Side-chain substitutions in a small helical binder against a TonB C-terminal domain

The target is a TonB C-terminal domain-containing protein from an unclassified member of the Acidobacteriota, and the chain used here may be only one domain of it. In well-studied bacteria, TonB passes energy from the inner membrane to transporters in the outer membrane.

Target sequence: MGGVVGGLPQAPPPPARVVRIGGQLVAPRKVRDVQPVYPDLAVQSRVSAVVILEARVDTRGHVKTVTVLKGHPLFDDAALAAVKQWRYQPLLLNGEPTEFILTVTVLFNLQNR

The site is mostly the face of a few strands, with Arg20, Ala49, Val50, Ile52, Leu69, Lys70, Thr103, Thr105, Leu107 and Phe108 on it. Loop residues Ser48, Asn109, Gln111 and Asn112 lie at the edge. It is therefore a greasy patch with threonines through it, two positive charges, and a polar rim.

The binder is an 87-residue helical minibinder.

Starting sequence: SSYKDILKELIEEFKEAPPENIRLKRAIVEGMQTVALMYDEENKGGGGGDEDEEELIKFLKQALKETDDIDEIVKRLEKFIEELENS

Its first two helices make the contacts. On helix 1, Ile6 sat against the target's Leu107 and Asn109, Leu10 against Val50, and Glu13 against Lys70. On helix 2, Arg23 lay along Arg20 and paired with the target's Glu54, while Leu24 met Leu69, Ile28 met Ile52, Thr34 met Thr105 and Met38 met Leu107. Both the structures and the outcomes below were computed, with the interface scored on predicted models; nothing was measured in a lab. Each mutant is compared with the parent sequence, meaning the best design up to that point.

The first mutant carried two helix 2 substitutions, arginine 23 to asparagine and isoleucine 28 to leucine. Arg23 touched Arg20 despite the matching charge and formed a salt bridge with Glu54; Ile28 rested on Ile52. Computed binding stayed about level, so the parent sequence was kept. Asn23 hydrogen-bonded to Arg20, and Leu28 now lay against Lys70. The new hydrogen bond may have made up for the lost salt bridge, though the paired changes can't be separated.

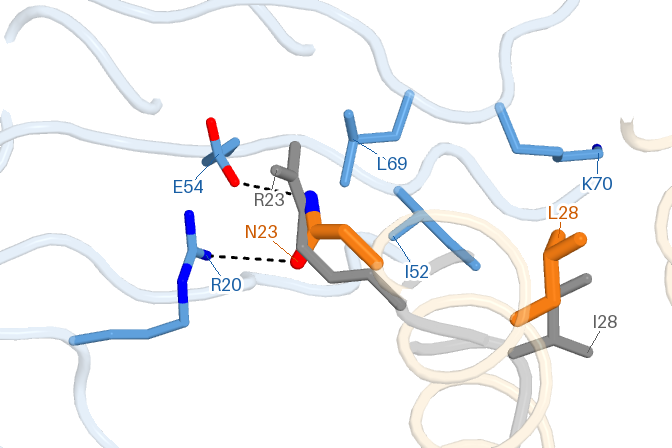
Arginine 23 to asparagine and isoleucine 28 to leucine, old side chains in gray and new ones in orange, with target residues Arg20, Ile52, Glu54, Leu69 and Lys70 in blue. Throughout, dashed lines are the polar contacts of just the one model drawn; some don't hold up in repeat predictions, and the text doesn't count them.

Next came serine 2 to arginine, in the loop before helix 1, with glutamate 30 to leucine on helix 2. Ser2 only grazed Gln111, and Glu30 did the same to Thr103. Computed binding went down a great deal, and the parent sequence stayed. The model no longer settled on a reliable way of docking, so there are no new contacts to interpret, and nothing shows which substitution was responsible.

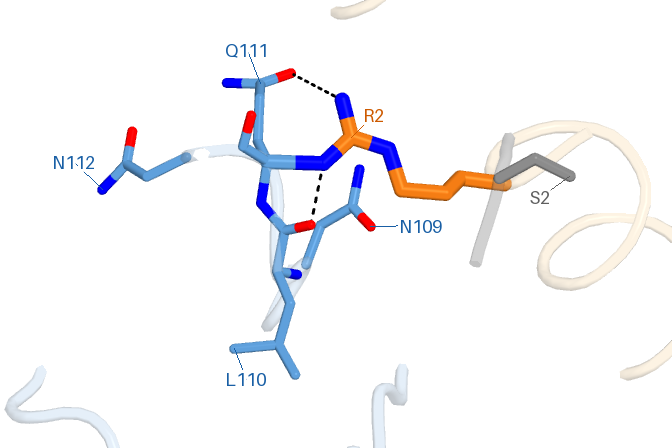
Serine 2 to arginine, shown with target residues Asn109, Leu110, Gln111 and Asn112.

Another mutant changed two helix 1 positions that faced the strands: isoleucine 6 to serine and leucine 10 to tyrosine. Ile6 had been on Leu107 and Asn109, Leu10 on Val50. Down went computed binding again, by a large margin, and the substitutions were dropped. No dependable docked arrangement came out. Serine is small and polar, so it probably gave up greasy contact at position 6, but this pair alone can't say how much each change cost.

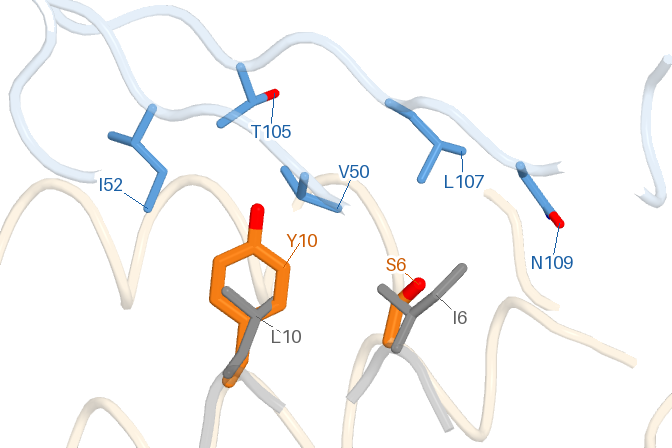
Leucine 10 to tyrosine and isoleucine 6 to serine, near target residues Val50, Ile52, Thr105, Leu107 and Asn109.

Isoleucine 28 to aspartate was tried alone. In the parent sequence, Ile28 pressed against Ile52 on the strand face. Computed binding dropped steeply, and the parent sequence was retained. The prediction gave no trustworthy placement for Asp28. A likely reason is that a charged side chain is a poor partner for the greasy Ile52.

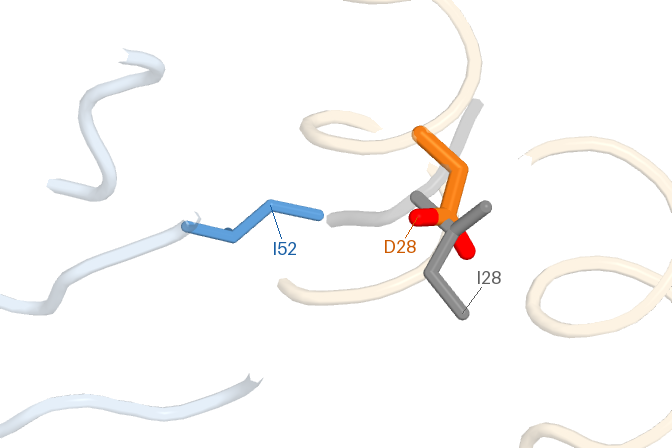
Isoleucine 28 to aspartate, with target residue Ile52.

The following mutant returned to positions 2 and 6, with serine 2 to methionine and isoleucine 6 to phenylalanine. As before, Ser2 had little more than a glancing contact with Gln111, and Ile6 touched Leu107 and Asn109. Computed binding went up, and this mutant became the new parent sequence. Phe6 reached Ser48, Ala49, Val50, Leu107 and Asn109, Met2 settled on Ser48, and the binder's Val35 gained contact with Leu107. The larger greasy surface probably helped, but the two substitutions arrived together and share the credit.

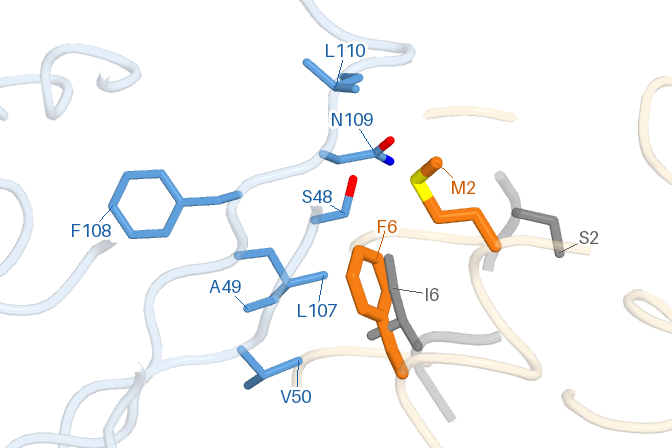
Isoleucine 6 to phenylalanine and serine 2 to methionine, with target residues Ser48, Ala49, Val50, Leu107, Phe108, Asn109 and Leu110.

Leucine 77 to isoleucine fell on helix 4, where Leu77 had no lasting contact with the target. Computed binding was essentially unchanged, and the parent sequence carried on. Ile77 made no lasting contact either, though Glu9 of the binder now lay against Val50. A swap between two greasy residues of equal size, away from the interface, would be expected to matter little.

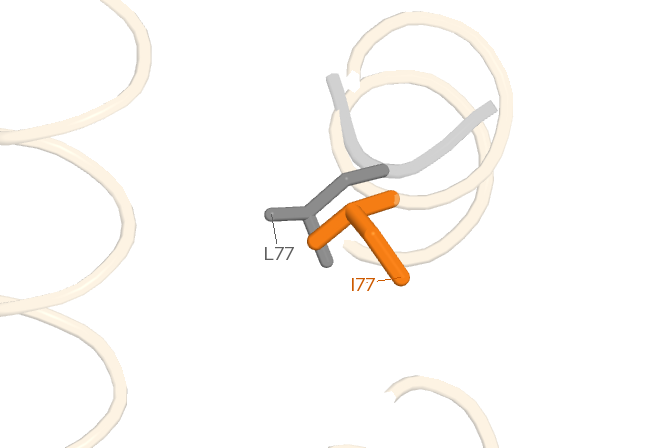
Leucine 77 to isoleucine, with no target residue close enough to be drawn.

Arginine 23 to aspartate put the opposite charge beside the target's Arg20. Arg23 had been touching Arg20, like charge against like. Computed binding went down, and the substitution was not kept. Yet Asp23 did form a salt bridge with Arg20, and the binder's Glu30 picked up a hydrogen bond to Thr103. On paper those are gains, so the contacts don't explain the loss.

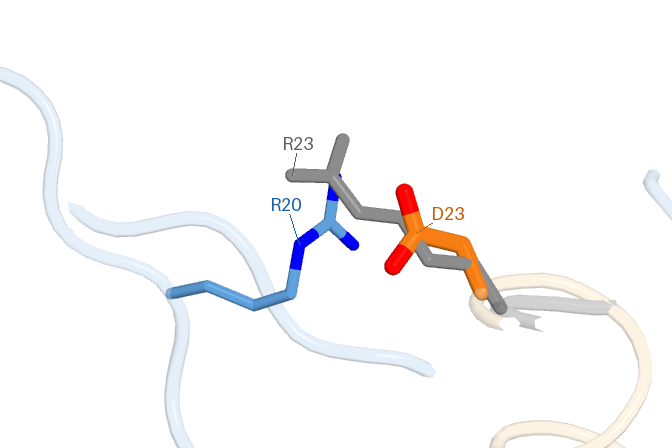
Arginine 23 to aspartate, with target residue Arg20.

Glutamate 13 to aspartate kept the charge and shortened the side chain. Glu13 had been lying against Lys70. Computed binding rose, and the mutant, with Met2 and Phe6 still in place, became the parent sequence. Asp13 stayed against Lys70 and now formed a salt bridge with it, while Glu9 shifted its packing from Lys70 to Val50. The direct charge pairing is the probable reason, and here only one substitution was made.

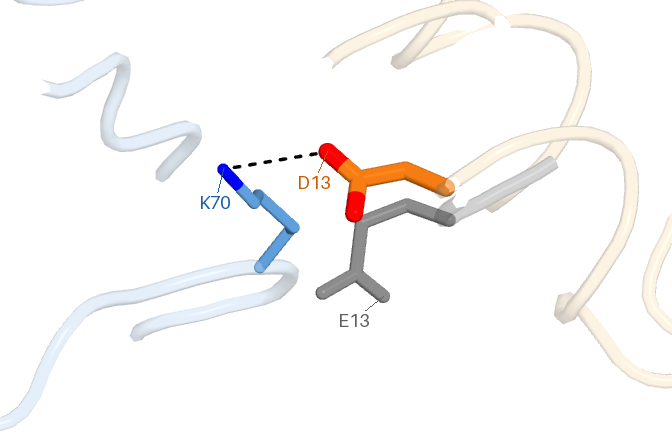
Glutamate 13 to aspartate, with target residue Lys70.

Lysine 4 to methionine replaced a charged helix 1 residue that had no steady contact with the target. Computed binding barely moved, and the parent sequence stood. Met4 found no steady partner either, which fits the flat result.

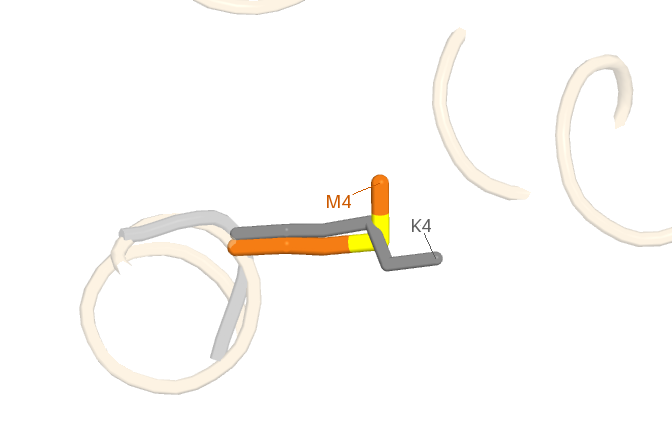
Lysine 4 to methionine, with no target residue close enough to be drawn.

Then phenylalanine 6 went to isoleucine alongside glycine 49 to aspartate. Phe6 spanned Ser48, Ala49, Val50, Leu107 and Asn109, whereas Gly49, in a loop, had no steady contact. Computed binding decreased, and the parent sequence was kept. Ile6 held only Val50. Glu9 lost its packing on Val50 and its hydrogen bond to that residue's backbone, and Val35 came away from Leu107, though Tyr3 gained contact there. The smaller side chain at position 6 probably covered less of the patch, but a part played by Asp49 can't be excluded.

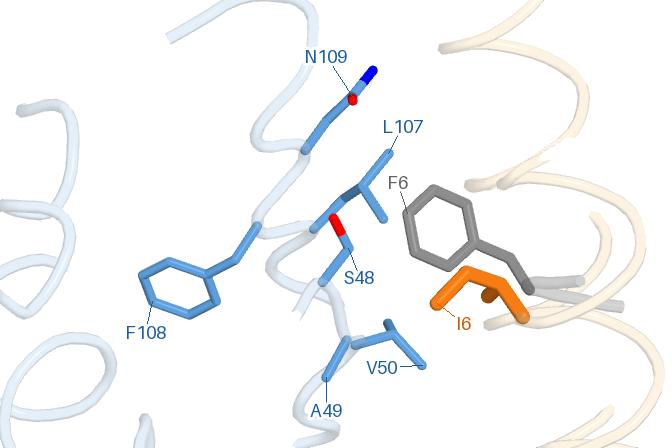
Phenylalanine 6 to isoleucine, with target residues Ser48, Ala49, Val50, Leu107, Phe108 and Asn109.

Phenylalanine 6 to isoleucine was also paired with arginine 23 to glutamate. Phe6 had the same broad set of contacts, and Arg23 lay along Arg20. The fall in computed binding was large, leaving the parent sequence in place. Ile6 touched just Val50 and Leu107, the same Glu9 and Val35 contacts disappeared, and Glu23 ended up near the target's Glu54. Two negative charges close together would be expected to repel, but the loss at position 6 may have counted as well.

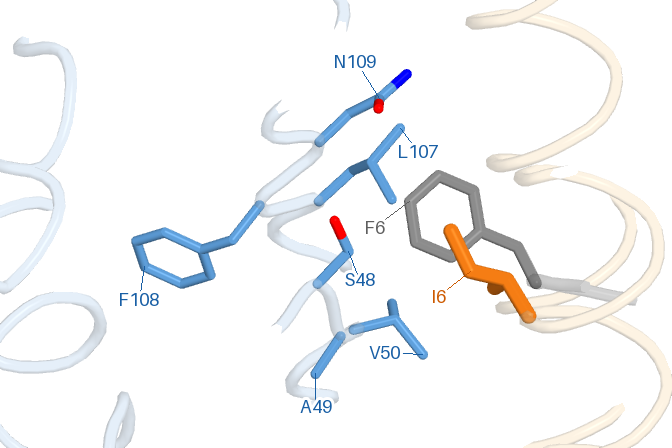
Phenylalanine 6 to isoleucine in the mutant that also carries glutamate 23, with target residues Ser48, Ala49, Val50, Leu107, Phe108 and Asn109.

Glutamate 42 to serine was at the far end of helix 2, where Glu42 just brushed Asn109 and Asn112. Computed binding held steady, and the parent sequence was not replaced. Ser42 had no steady contact, so a side chain that had contributed little was probably lost at little cost.

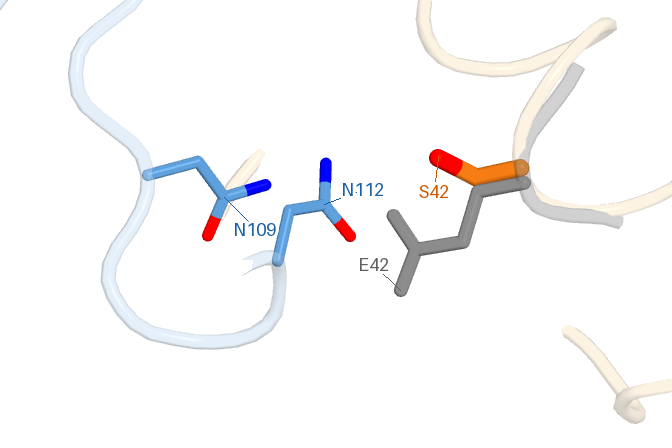
Glutamate 42 to serine, with target residues Asn109 and Asn112.

Isoleucine 28 to valine trimmed the residue resting on Ile52. There was no real change in computed binding, and the parent sequence remained. Val28 kept the contact with Ile52, presumably because it is still greasy and only slightly smaller.

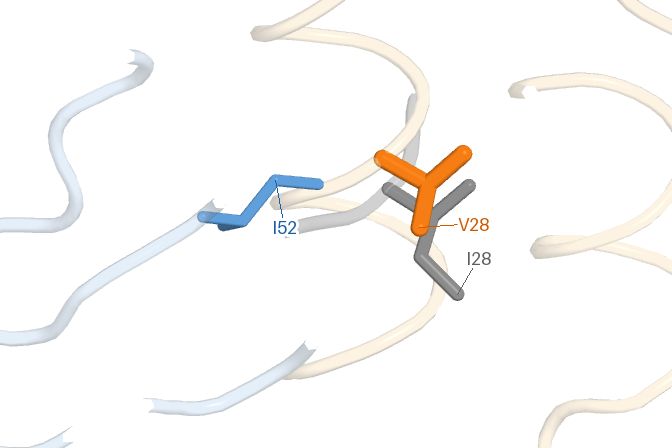
Isoleucine 28 to valine, with target residue Ile52.

Arginine 23 to glutamate came up again, this time with glycine 31 to asparagine. Arg23 was against Arg20, and Gly31 had a marginal contact with Thr105. Computed binding went down sharply, and neither substitution was carried forward. The docking was too uncertain to read contacts from, so the cause can't be assigned to either one.

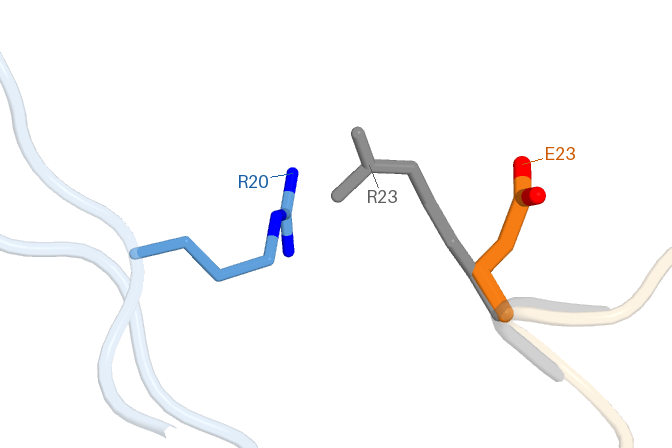
Arginine 23 to glutamate, the mutant laid onto the earlier design's pose, with target residue Arg20.

The next pair was arginine 23 to phenylalanine and glutamate 42 to isoleucine. Their starting contacts were those already described: Arg20 for Arg23, and a light touch on Asn109 and Asn112 for Glu42. Computed binding slipped below that of the parent sequence, which was kept. Phe23 touched Arg20, Glu54 and Leu69, more than the arginine had, and Ile42 still only skimmed the two asparagines. Added contact did not bring a gain, and the contacts don't show why.

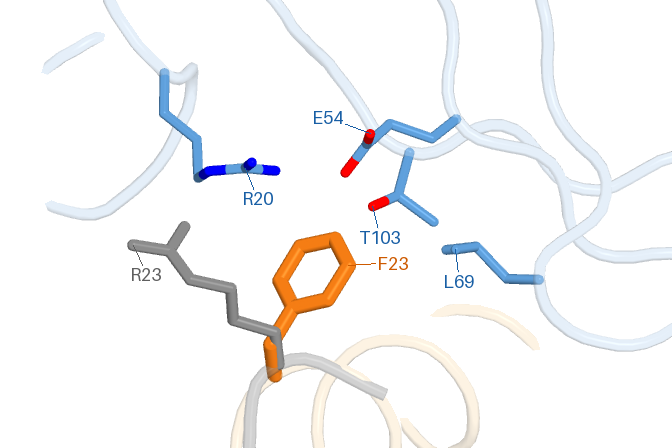
Arginine 23 to phenylalanine, with target residues Arg20, Glu54, Leu69 and Thr103.

Alanine 27 to methionine put a long side chain where a very small one had sat against Thr103. Computed binding went down by a wide margin, and the parent sequence stayed. Met27 kept Thr103 and added Leu69. The likeliest explanation is size: the helix may sit too close to the strands there for a long side chain.

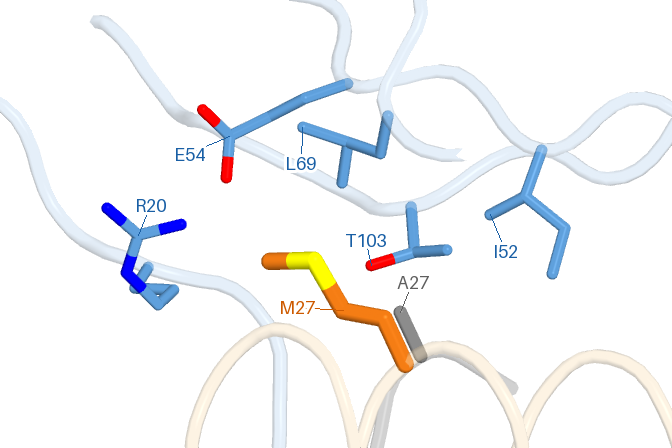
Alanine 27 to methionine, with target residues Arg20, Ile52, Glu54, Leu69 and Thr103.

Leucine 10 to tyrosine was then made by itself. Leu10 lay on Val50. Computed binding fell far below the parent sequence, and the substitution was rejected. No reliable pose emerged for Tyr10. Tyrosine is bulkier and carries a polar hydroxyl, either of which may suit this greasy spot badly.

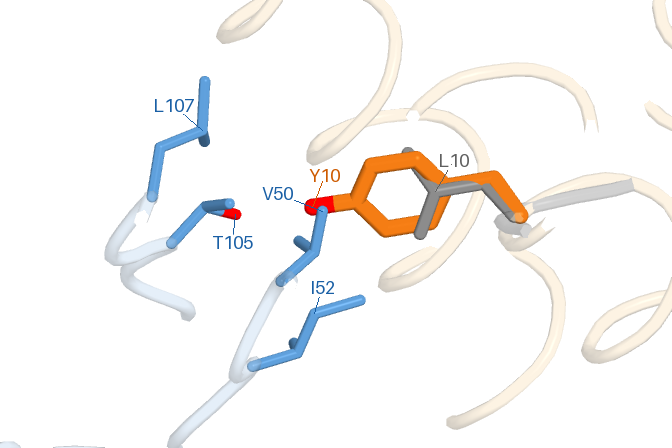
Leucine 10 to tyrosine, the mutant laid onto the earlier design's pose, with target residues Val50, Ile52, Thr105 and Leu107.

The overall best was therefore the mutant with Met2, Phe6 and Asp13, whose computed binding was far above that of the starting design, with a confidently predicted interface.

Final sequence: SMYKDFLKELIEDFKEAPPENIRLKRAIVEGMQTVALMYDEENKGGGGGDEDEEELIKFLKQALKETDDIDEIVKRLEKFIEELENS

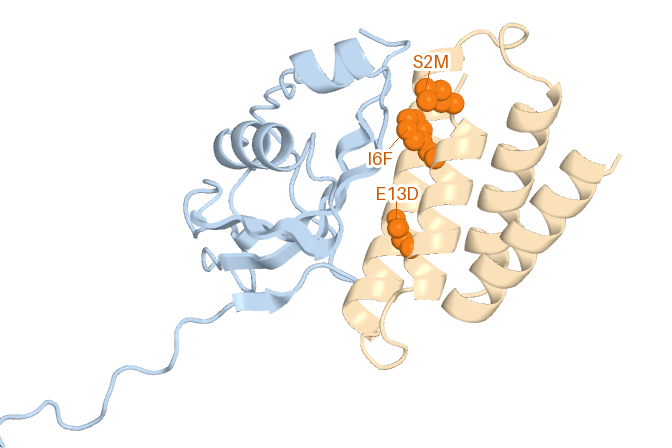
The whole final complex, target in pale blue and binder in pale orange, with the side chains that differ from the start as orange spheres.

What the predictions favor is a greasy ridge along two helices, with acid placed at Lys70. Position 6 seems to want a large aromatic side chain over Ala49, Val50 and Leu107: phenylalanine came in with a gain, and both returns to isoleucine went with losses, although every test there included a second substitution. Position 10 wants leucine on Val50, since tyrosine alone was very costly. Position 28 wants a greasy, branched side chain on Ile52; valine did as well as isoleucine, leucine was tolerated alongside another change, and aspartate was not. Position 27 should stay small against Thr103.

Position 13 favors aspartate, which pairs with Lys70. Glu9 helps in the final model by pairing with Lys70 too and by hydrogen-bonding to the backbone of Val50, though it was never varied. The same goes for Leu24 on Leu69, Thr34 on Thr105, and Val35 and Met38 on Leu107, so they are sensible to keep but untested.

Position 23 calls for caution. An acid facing Arg20 looks attractive, but aspartate alone lowered computed binding, and both glutamate mutants, each with a partner change, fell much further. Phenylalanine, also paired, did no better, while asparagine was tolerated in the starting design, so arginine is the safer choice. Position 2 accepted methionine as part of a pair, while arginine there was in a pair that failed. Positions 4, 42 and 77 had little or no contact, and single changes there hardly mattered, so they offer little to gain at the interface.